The target is a bacterial thioesterase.

Target sequence: MNYGGHLGNDAVLSLVHEARVRLFARHGWTELDVGGPGILMVDAAVVYRAEGAWGMTLRVDVAVADLGSRGCDLLYRLSDAASGKEIARAKTGIVFFDYAARRVVHVPDAFRSAFDVP

Starting nanobody, numbered sequentially along the chain: QVQLQESGGGLVQAGGSLRLSCAASGGTSSLYTMAWFRQAPGKAREFAAGISLREGTTDYEDSVKGRFTISRDNAKNTMYLQMNSLKPEDTAVYYCAASPWISEGGLPTESDYDYWGKGTQVTVSS

Predicted complex (target, then binder):
Amino acid sequence: MNYGGHLGNDAVLSLVHEARVRLFARHGWTELDVGGPGILMVDAAVVYRAEGAWGMTLRVDVAVADLGSRGCDLLYRLSDAASGKEIARAKTGIVFFDYAARRVVHVPDAFRSAFDVP
Amino acid sequence: QVQLQESGGGLVQAGGSLRLSCAASGGTSSLYTMAWFRQAPGKAREFAAGISLREGTTDYEDSVKGRFTISRDNAKNTMYLQMNSLKPEDTAVYYCAASPWISEGGLPTESDYDYWGKGTQVTVSS
């Protein structure tokens, strides 16, 4: 269904969530277990670059940015799979969280090794 | 800002070999993938080979599989393309490209890469 030719925030967040889950799964992780701790999303932002069309298949690319001691930003680029045209960008800020201890923790070594290019 | 500089191009006889280099500088810790694209005379620029900078996984366009080998020296922030068994059809300008994006499936296209070198000419004589 076309909702006036614009991609809604809830649709973008659902697409980026799927992309994040697939990225974690490539490393044997879930959002609750990234080599031990899970993640919490602490913010999100969406910027629209072009109109999405009904029936359009979107590709979502992910980048890890601003990797600090306890979290990072995940950046997302949504593009038309057929044309390569960029449709939207998004960002989710995450922190690493020990759900048993209920506290924010350091980025796991496994995550840092996978994404922090020396 | 990431900067890419190619070297190693030149003239070579069919059946010969060349090794291209791409030196990366400026903010390179954010990069996830690098690739070689090539543009033959009168043709669109197209993907030839790519490498994940972290995992080392590689992809190749079908026409170069088995002849070209992409690699990287992490200590020098330099990517290489070893080109063996060169054919006149390999004549092109070869471009180094880089991206922070972690992509899924399929051969990459130009739109997948944010950073580009100026290119180096490879000419294969018959």
């Amino acid at each position: 269904m076309n909702y006036g030719g614009h991609l809604g925030n809830d649709a973008v967040l659902s697409l980026v969530h799927e992309a994040r889950v697939r990225l974690f799964a490539r490393h044997g992780w879930t959002e609750l277990d990234v080599g031990g701790p899970g993640i919490l999303m602490v913010d999100a932002a969406v910027v629209y670059r072009a109109e999405g069309a009904w029936g359009m298949t979107l590709r979502v690319d992910v980048a890890v940015a601003d990797l600090g001691s306890r979290g990072c930003d995940l950046l997302y680029r949504l593009s038309d799979a057929a044309s390569g045209k960029e449709i939207a960008r998004a960002k989710t800020g995450i922190v690493f969280f020990d759900y048993a201890a209920r506290r924010v923790v350091h980025v796991p070594d496994a995550f840092r090794s996978a994404f922090d290019v020396p | 800002q990431v900067q890419l500089q190619e070297s190693g191009g030149g003239l070579v006889q069919a059946g010969g070999s060349l090794r291209l280099s791409c030196a990366a500088s400026g903010g390179t810790s954010s990069l996830y993938t690098m690739a070689w694209f090539r543009q033959a005379p009168g043709k669109a620029r197209e993907f030839a080979a790519g490498i994940s900078l972290r995992e080392g996984t590689t992809d190749y366009e079908d026409s170069v599989k088995g002849r070209f080998t992409i690699s990287r020296d992490n200590a020098k922030n330099t990517m290489y393309l070893q080109m063996n068994s060169l054919k006149p059809e390999d004549t092109a300008v070869y471009y180094c490209a880089a991206s922070p994006w972690i992509s899924e499936g399929g051969l990459p296209t130009e739109s997948d890469y944010d950073y580009w070198g100026k290119g180096t000419q490879v000419t294969v004589s018959s």

All structures and outcomes here are computed predictions, with nothing measured in a laboratory.

The first candidate, S29→L in CDR1, is predicted to be deleterious. Neither it nor the starting nanobody has a reliable pose, so contacts cannot explain the difference. The starting sequence remains the template, the best design so far, on which each candidate is built and against which it is judged.

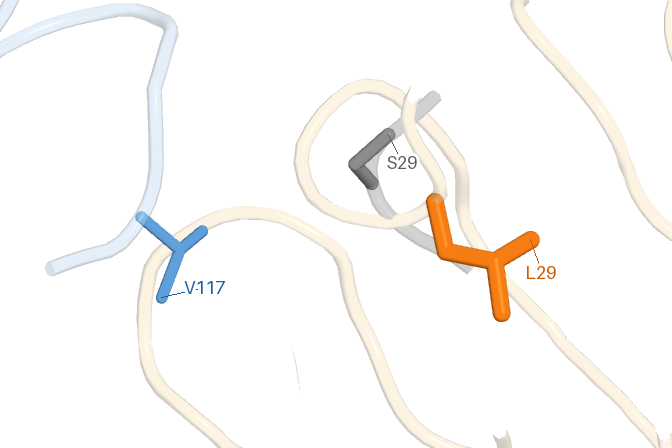
S29→L near target V117, with the old side chain in gray, the new one in orange and target residues in blue. Each close-up shows one of several predicted models, with close polar atoms joined by dashes; some don't hold up in repeat predictions, and the text doesn't count them.

S30→K/R54→H, spanning CDR1 and CDR2, is predicted to be beneficial and becomes the template. A defined pose emerges. K30 forms a salt bridge with target D116, lies against V117 and hydrogen-bonds to its backbone, while the binder's H54 hydrogen-bonds to target H27 and packs against H27 and F115. Both side chains suit their surroundings, but neither can be credited alone.

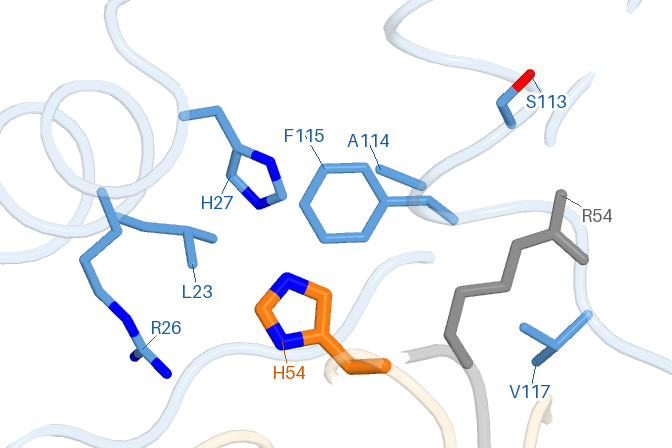
R54→H with target L23, R26, H27, F115 and V117.

For S111→W in CDR3, the prediction is strongly deleterious. The serine makes no persistent contact with the target, yet with tryptophan the pose becomes uncertain. No lost contact of the serine accounts for this, though the bulky ring may disturb the loop.

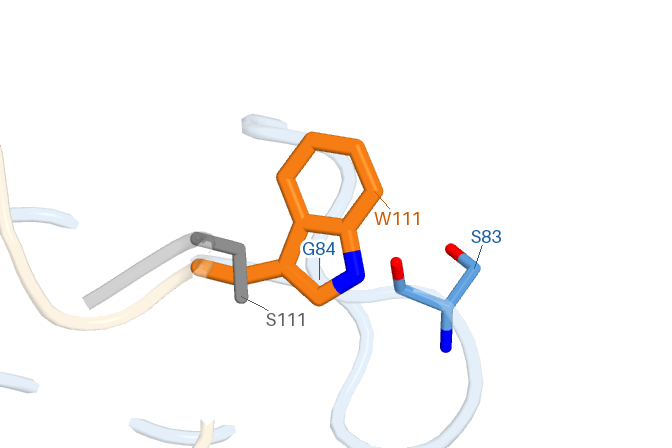
S111→W beside target S83 and G84.

E55→R/S103→R, in CDR2 and CDR3, is predicted to be neutral, and the template stands. The binder's position 55 trades a salt bridge with target R26 for packing on H27. Position 103 loses a hydrogen bond to target D61 and brings positive charge near R59. New contacts elsewhere, including binder Y32 against target A63 and I102 against L23, may offset these costs.

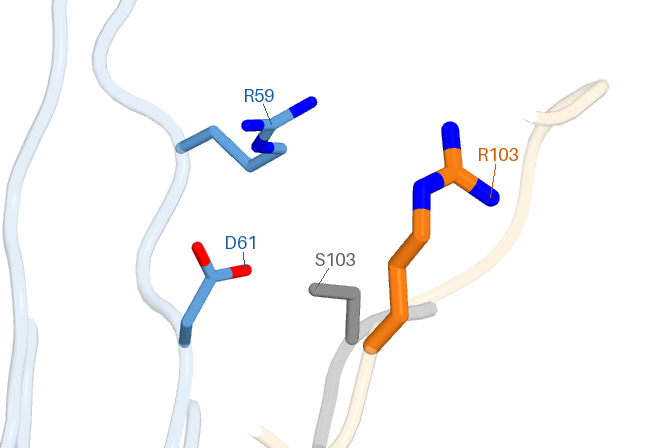
S103→R with target R59 and D61.

The CDR1 substitution L31→E is predicted to be deleterious. Leucine only grazes target V117 and P118, whereas glutamate hydrogen-bonds to H27 and rests on F115. The pose shifts, however, and binder K30 loses its hold on target D116 and V117, which probably outweighs the gain.

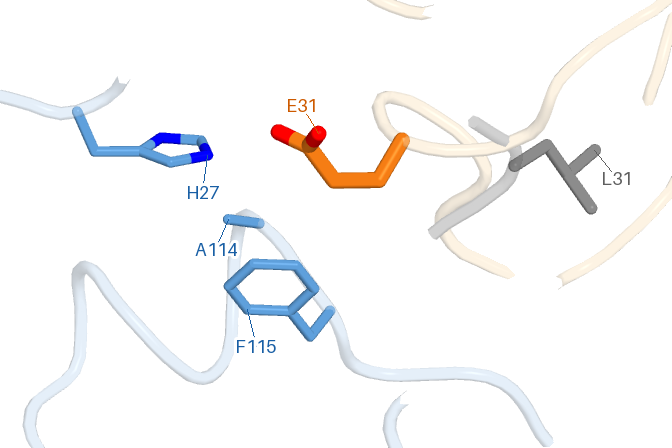
L31→E with target H27, A114 and F115, the old binder laid onto the new pose.

In CDR3, I102→L also gives a deleterious prediction. Isoleucine packs against target F115 and shares a backbone hydrogen bond with V62. Leucine keeps that bond but turns to target L23 and R26, the pose moves, and binder K30 again leaves D116 and V117. Since the residues are isomers, side-chain shape seems to matter beyond hydrophobicity.

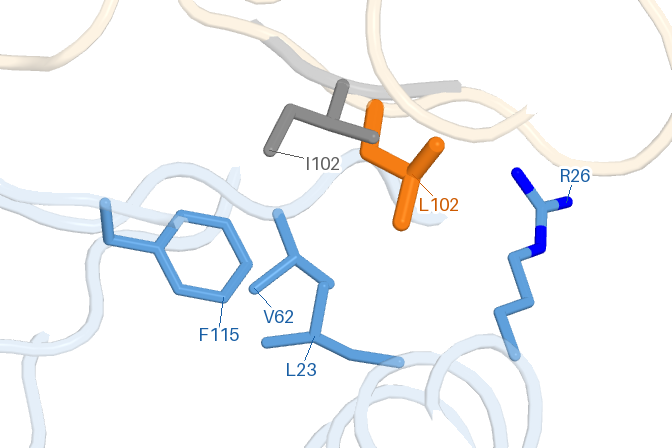
I102→L among target L23, R26, V62 and F115.

I102→E, at the same position, is predicted to be deleterious. Glutamate retains the backbone bond to target V62, touches L23 and gains a salt bridge with R26. As with leucine, though, it gives up target F115, and binder K30 parts from D116 and V117. The new charge pair apparently cannot repay those losses.

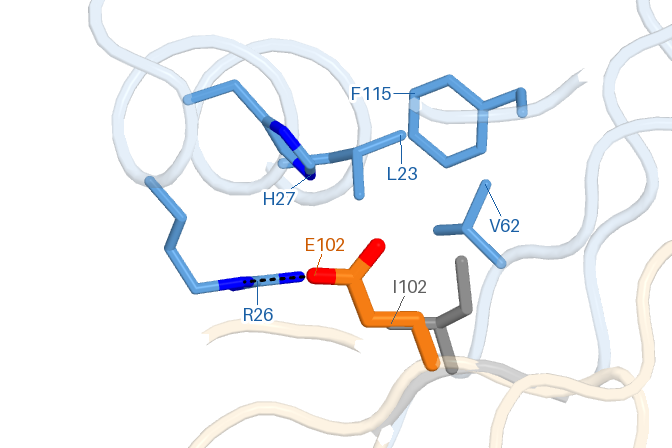
I102→E with target L23, R26, H27, V62 and F115.

Y32→K, in CDR1, is predicted to be strongly deleterious. The tyrosine lies against target V64, F115 and V117 and hydrogen-bonds to the F115 backbone; with lysine, no dependable pose remains. A flexible, charged chain is probably a poor replacement for an aromatic ring on this hydrophobic patch.

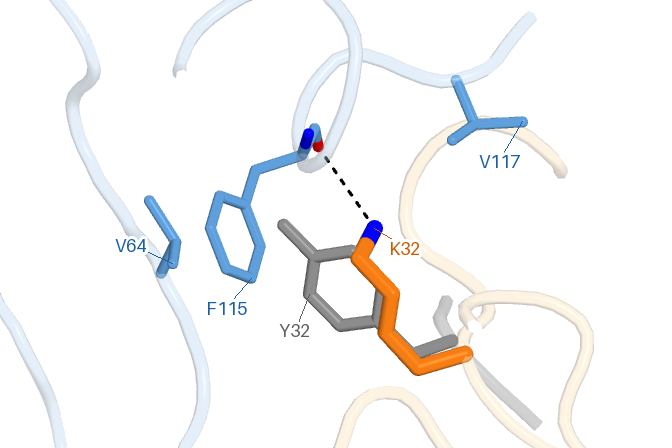
Y32→K with target V64, F115 and V117.

With Y32→N/E104→D, the predicted effect is strongly deleterious as well. The pose is no longer defined, so neither the tyrosine's packing nor the salt bridge from CDR3 residue E104 to target R22 can be traced. Loss of the ring would fit the lysine result, but the shorter acid may also contribute.

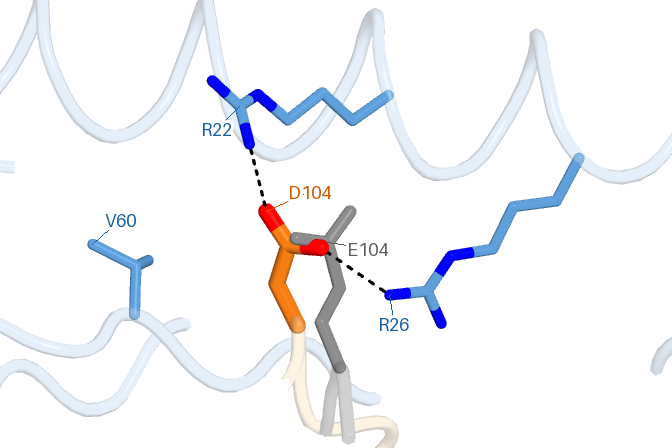
E104→D with target R22, R26 and V60.

Y32→I/I102→Q is predicted to be strongly deleterious, again leaving the binder without a reliable placement. Both original residues touch target F115, so the candidate alters that patch from two sides. Isoleucine at 32 is hydrophobic but lacks the ring and hydroxyl, and glutamine at 102 is polar. Their separate effects are unknown.

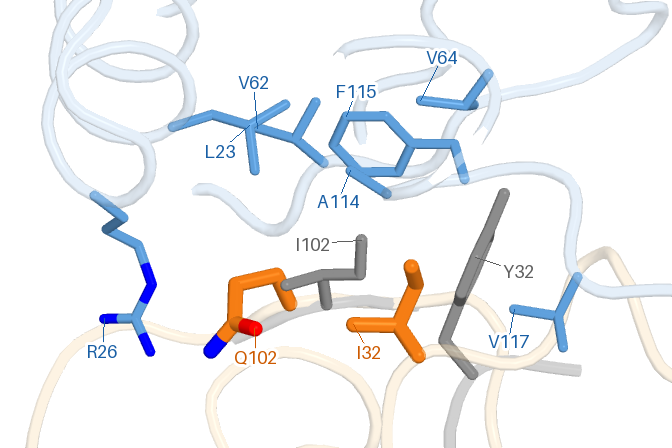
Y32→I/I102→Q with target L23, V62, V64, F115 and V117.

The prediction for E104→G is beneficial, and this candidate becomes the template. The salt bridge with target R22 disappears, and the glycine backbone hydrogen-bonds to target D61. Binder S103 exchanges its bond to D61 for a backbone bond to target R26, while I102 gains packing on L23. Glycine's flexibility plausibly lets CDR3 settle closer to the target strand.

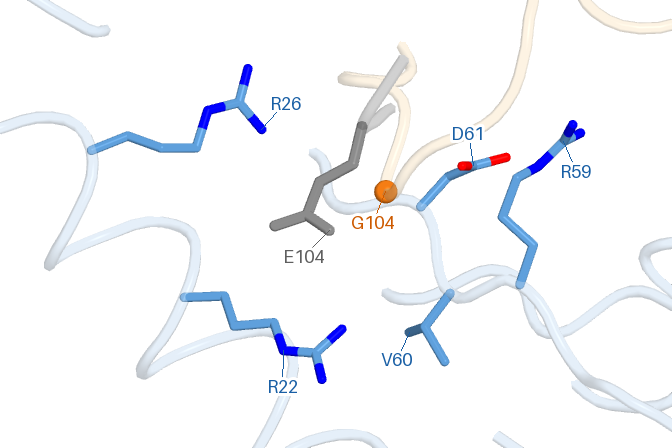
E104→G with target R22, R26, R59, V60 and D61.

H54→D/W101→N, in CDR2 and CDR3, is predicted to be strongly deleterious, and no trustworthy pose survives. In the template, H54 packs against target H27 and F115, and W101 covers a broad strand surface formed by D61, V62, A63, L75, Y76, R77 and R89. Small polar residues probably cannot replace these rings, although the loss cannot be assigned to either one.

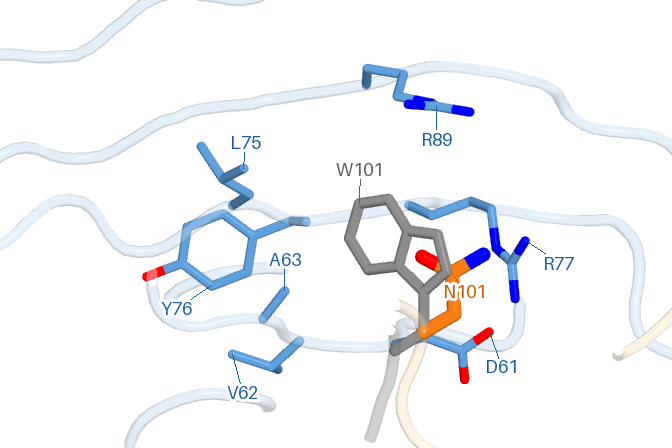
W101→N with target D61, V62, A63, L75, Y76, R77 and R89, the variant laid onto the earlier pose.

T109→R in CDR3 is predicted to be beneficial and is carried forward. Threonine has no lasting target contact, whereas arginine hydrogen-bonds to target S79 and the backbones of D80 and A81, and packs against G84. Binder D112 also gains a backbone bond to target R77. Arginine's reach and hydrogen-bond donors appear to extend the interface enough to outweigh the like charge of nearby target R59.

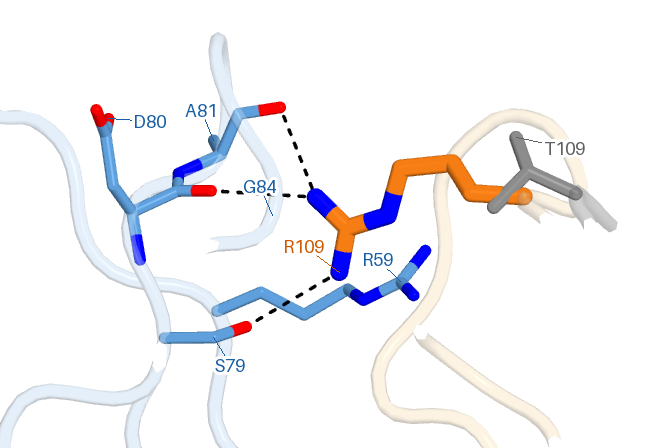
T109→R with target R59, S79, D80, A81 and G84.

G104→D yields a strongly deleterious prediction. Aspartate forms salt bridges with target R22 and R26, but replaces glycine's backbone bond to D61. Binder G105 also loses its backbone bond to target R59, and R109 its bonds to S79 and D80. Together with the glutamate result, this suggests that an acid here draws the loop toward the helix at the expense of a better fit along the strand.

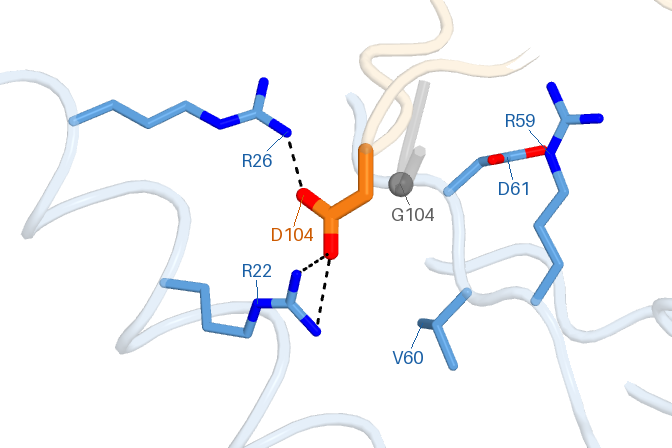
G104→D with target R22, R26, R59, V60 and D61.

The CDR2 substitution E55→D is predicted to be beneficial, giving a new template. The salt bridge with target R26 persists, and the binder's neighboring H54 now packs against R26 and hydrogen-bonds to it. The shorter acid may hold that arginine where both binder residues can reach it.

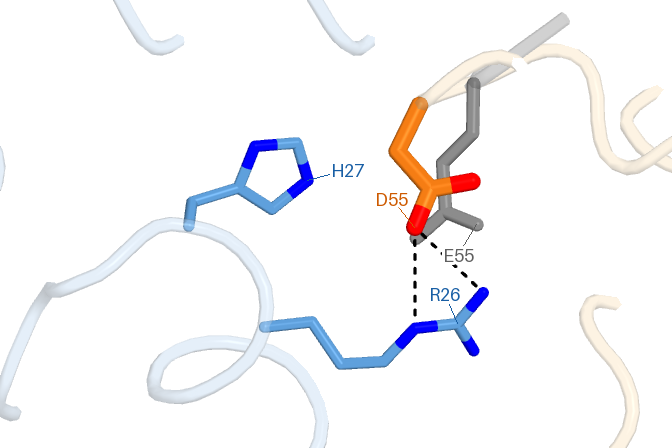
E55→D with target R26 and H27.

W101→R is predicted to be strongly deleterious. Arginine still touches target D61, V62 and R77, but loses A63, L75, Y76 and R89, and places positive charge near R77 and R89. Binder H54 also releases target R26. This isolated change supports the inference that the site favors a broad, uncharged ring.

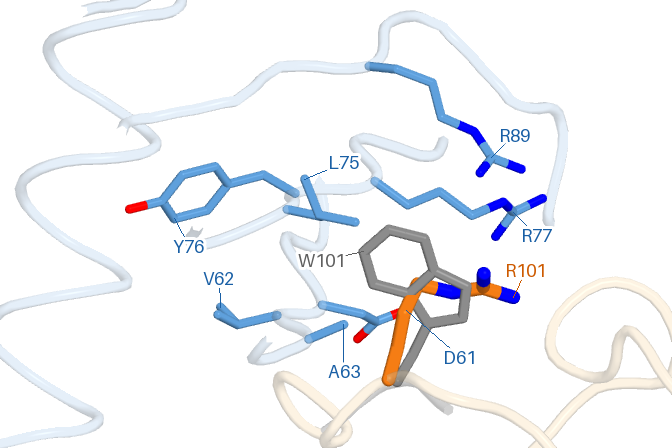
W101→R with target D61, V62, A63, L75, Y76, R77 and R89.

For I102→F, the predicted outcome is strongly deleterious. The backbone bond to target V62 remains, but the ring leaves the packing on V62 and F115 to lie against R22, L23 and R26. The pose shifts, separating binder K30 from target V117 and Y32 from V64. Like leucine and glutamate, phenylalanine seems unable to reproduce isoleucine's compact fit.

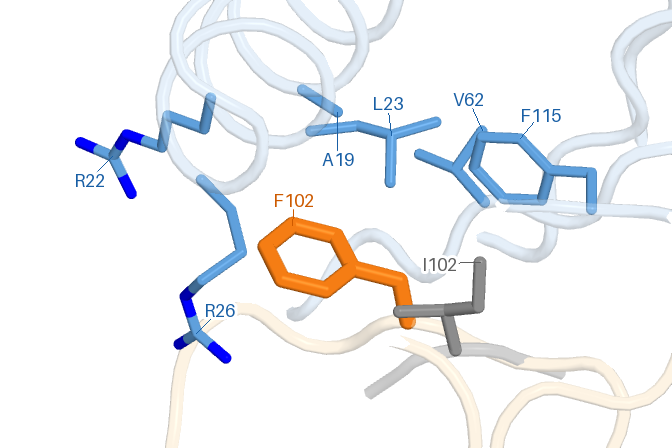
I102→F with target A19, R22, L23, R26, V62 and F115.

The best design overall carries S30→K/R54→H/E55→D/E104→G/T109→R. It is predicted to be a large improvement on the start, with a confidently modelled interface.

Final sequence: QVQLQESGGGLVQAGGSLRLSCAASGGTSKLYTMAWFRQAPGKAREFAAGISLHDGTTDYEDSVKGRFTISRDNAKNTMYLQMNSLKPEDTAVYYCAASPWISGGGLPRESDYDYWGKGTQVTVSS

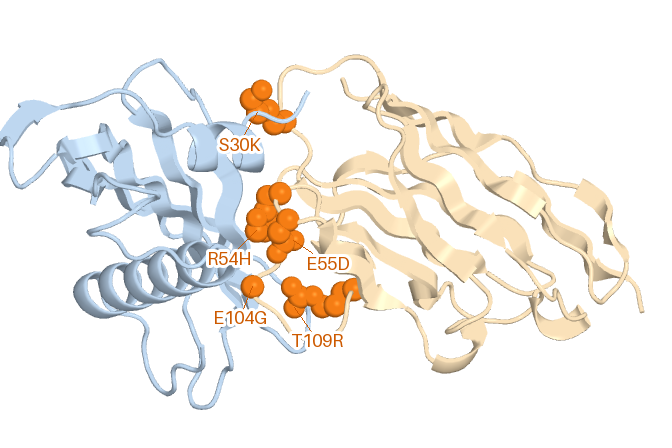
The final complex, with the target in pale blue, the binder in pale orange and side chains that differ from the start as orange spheres.

Against this target, the predictions favor a binder built around shape-matched hydrophobic contacts: tyrosine at 32 on target V64, F115 and V117, tryptophan at 101 across the strands, and β-branched isoleucine at 102 between L23, V62 and F115. Around this core they favor lysine at 30 facing target D116 and histidine at 54 beside H27, tested as a pair, and a short acid at 55 facing R26. In CDR3, glycine at 104 permits backbone bonding to the target strand, and arginine at 109 reaches S79 and the adjoining loop. Binder D112 and D114 pair with target R59 and R77 respectively, though neither was varied.

The predictions disfavor replacing the core residues, placing an acid at 31 or 104, and adding tryptophan at 111. A new salt bridge is not enough on its own: those gained at 102 and 104 accompany lost contacts elsewhere and a poorer predicted interface.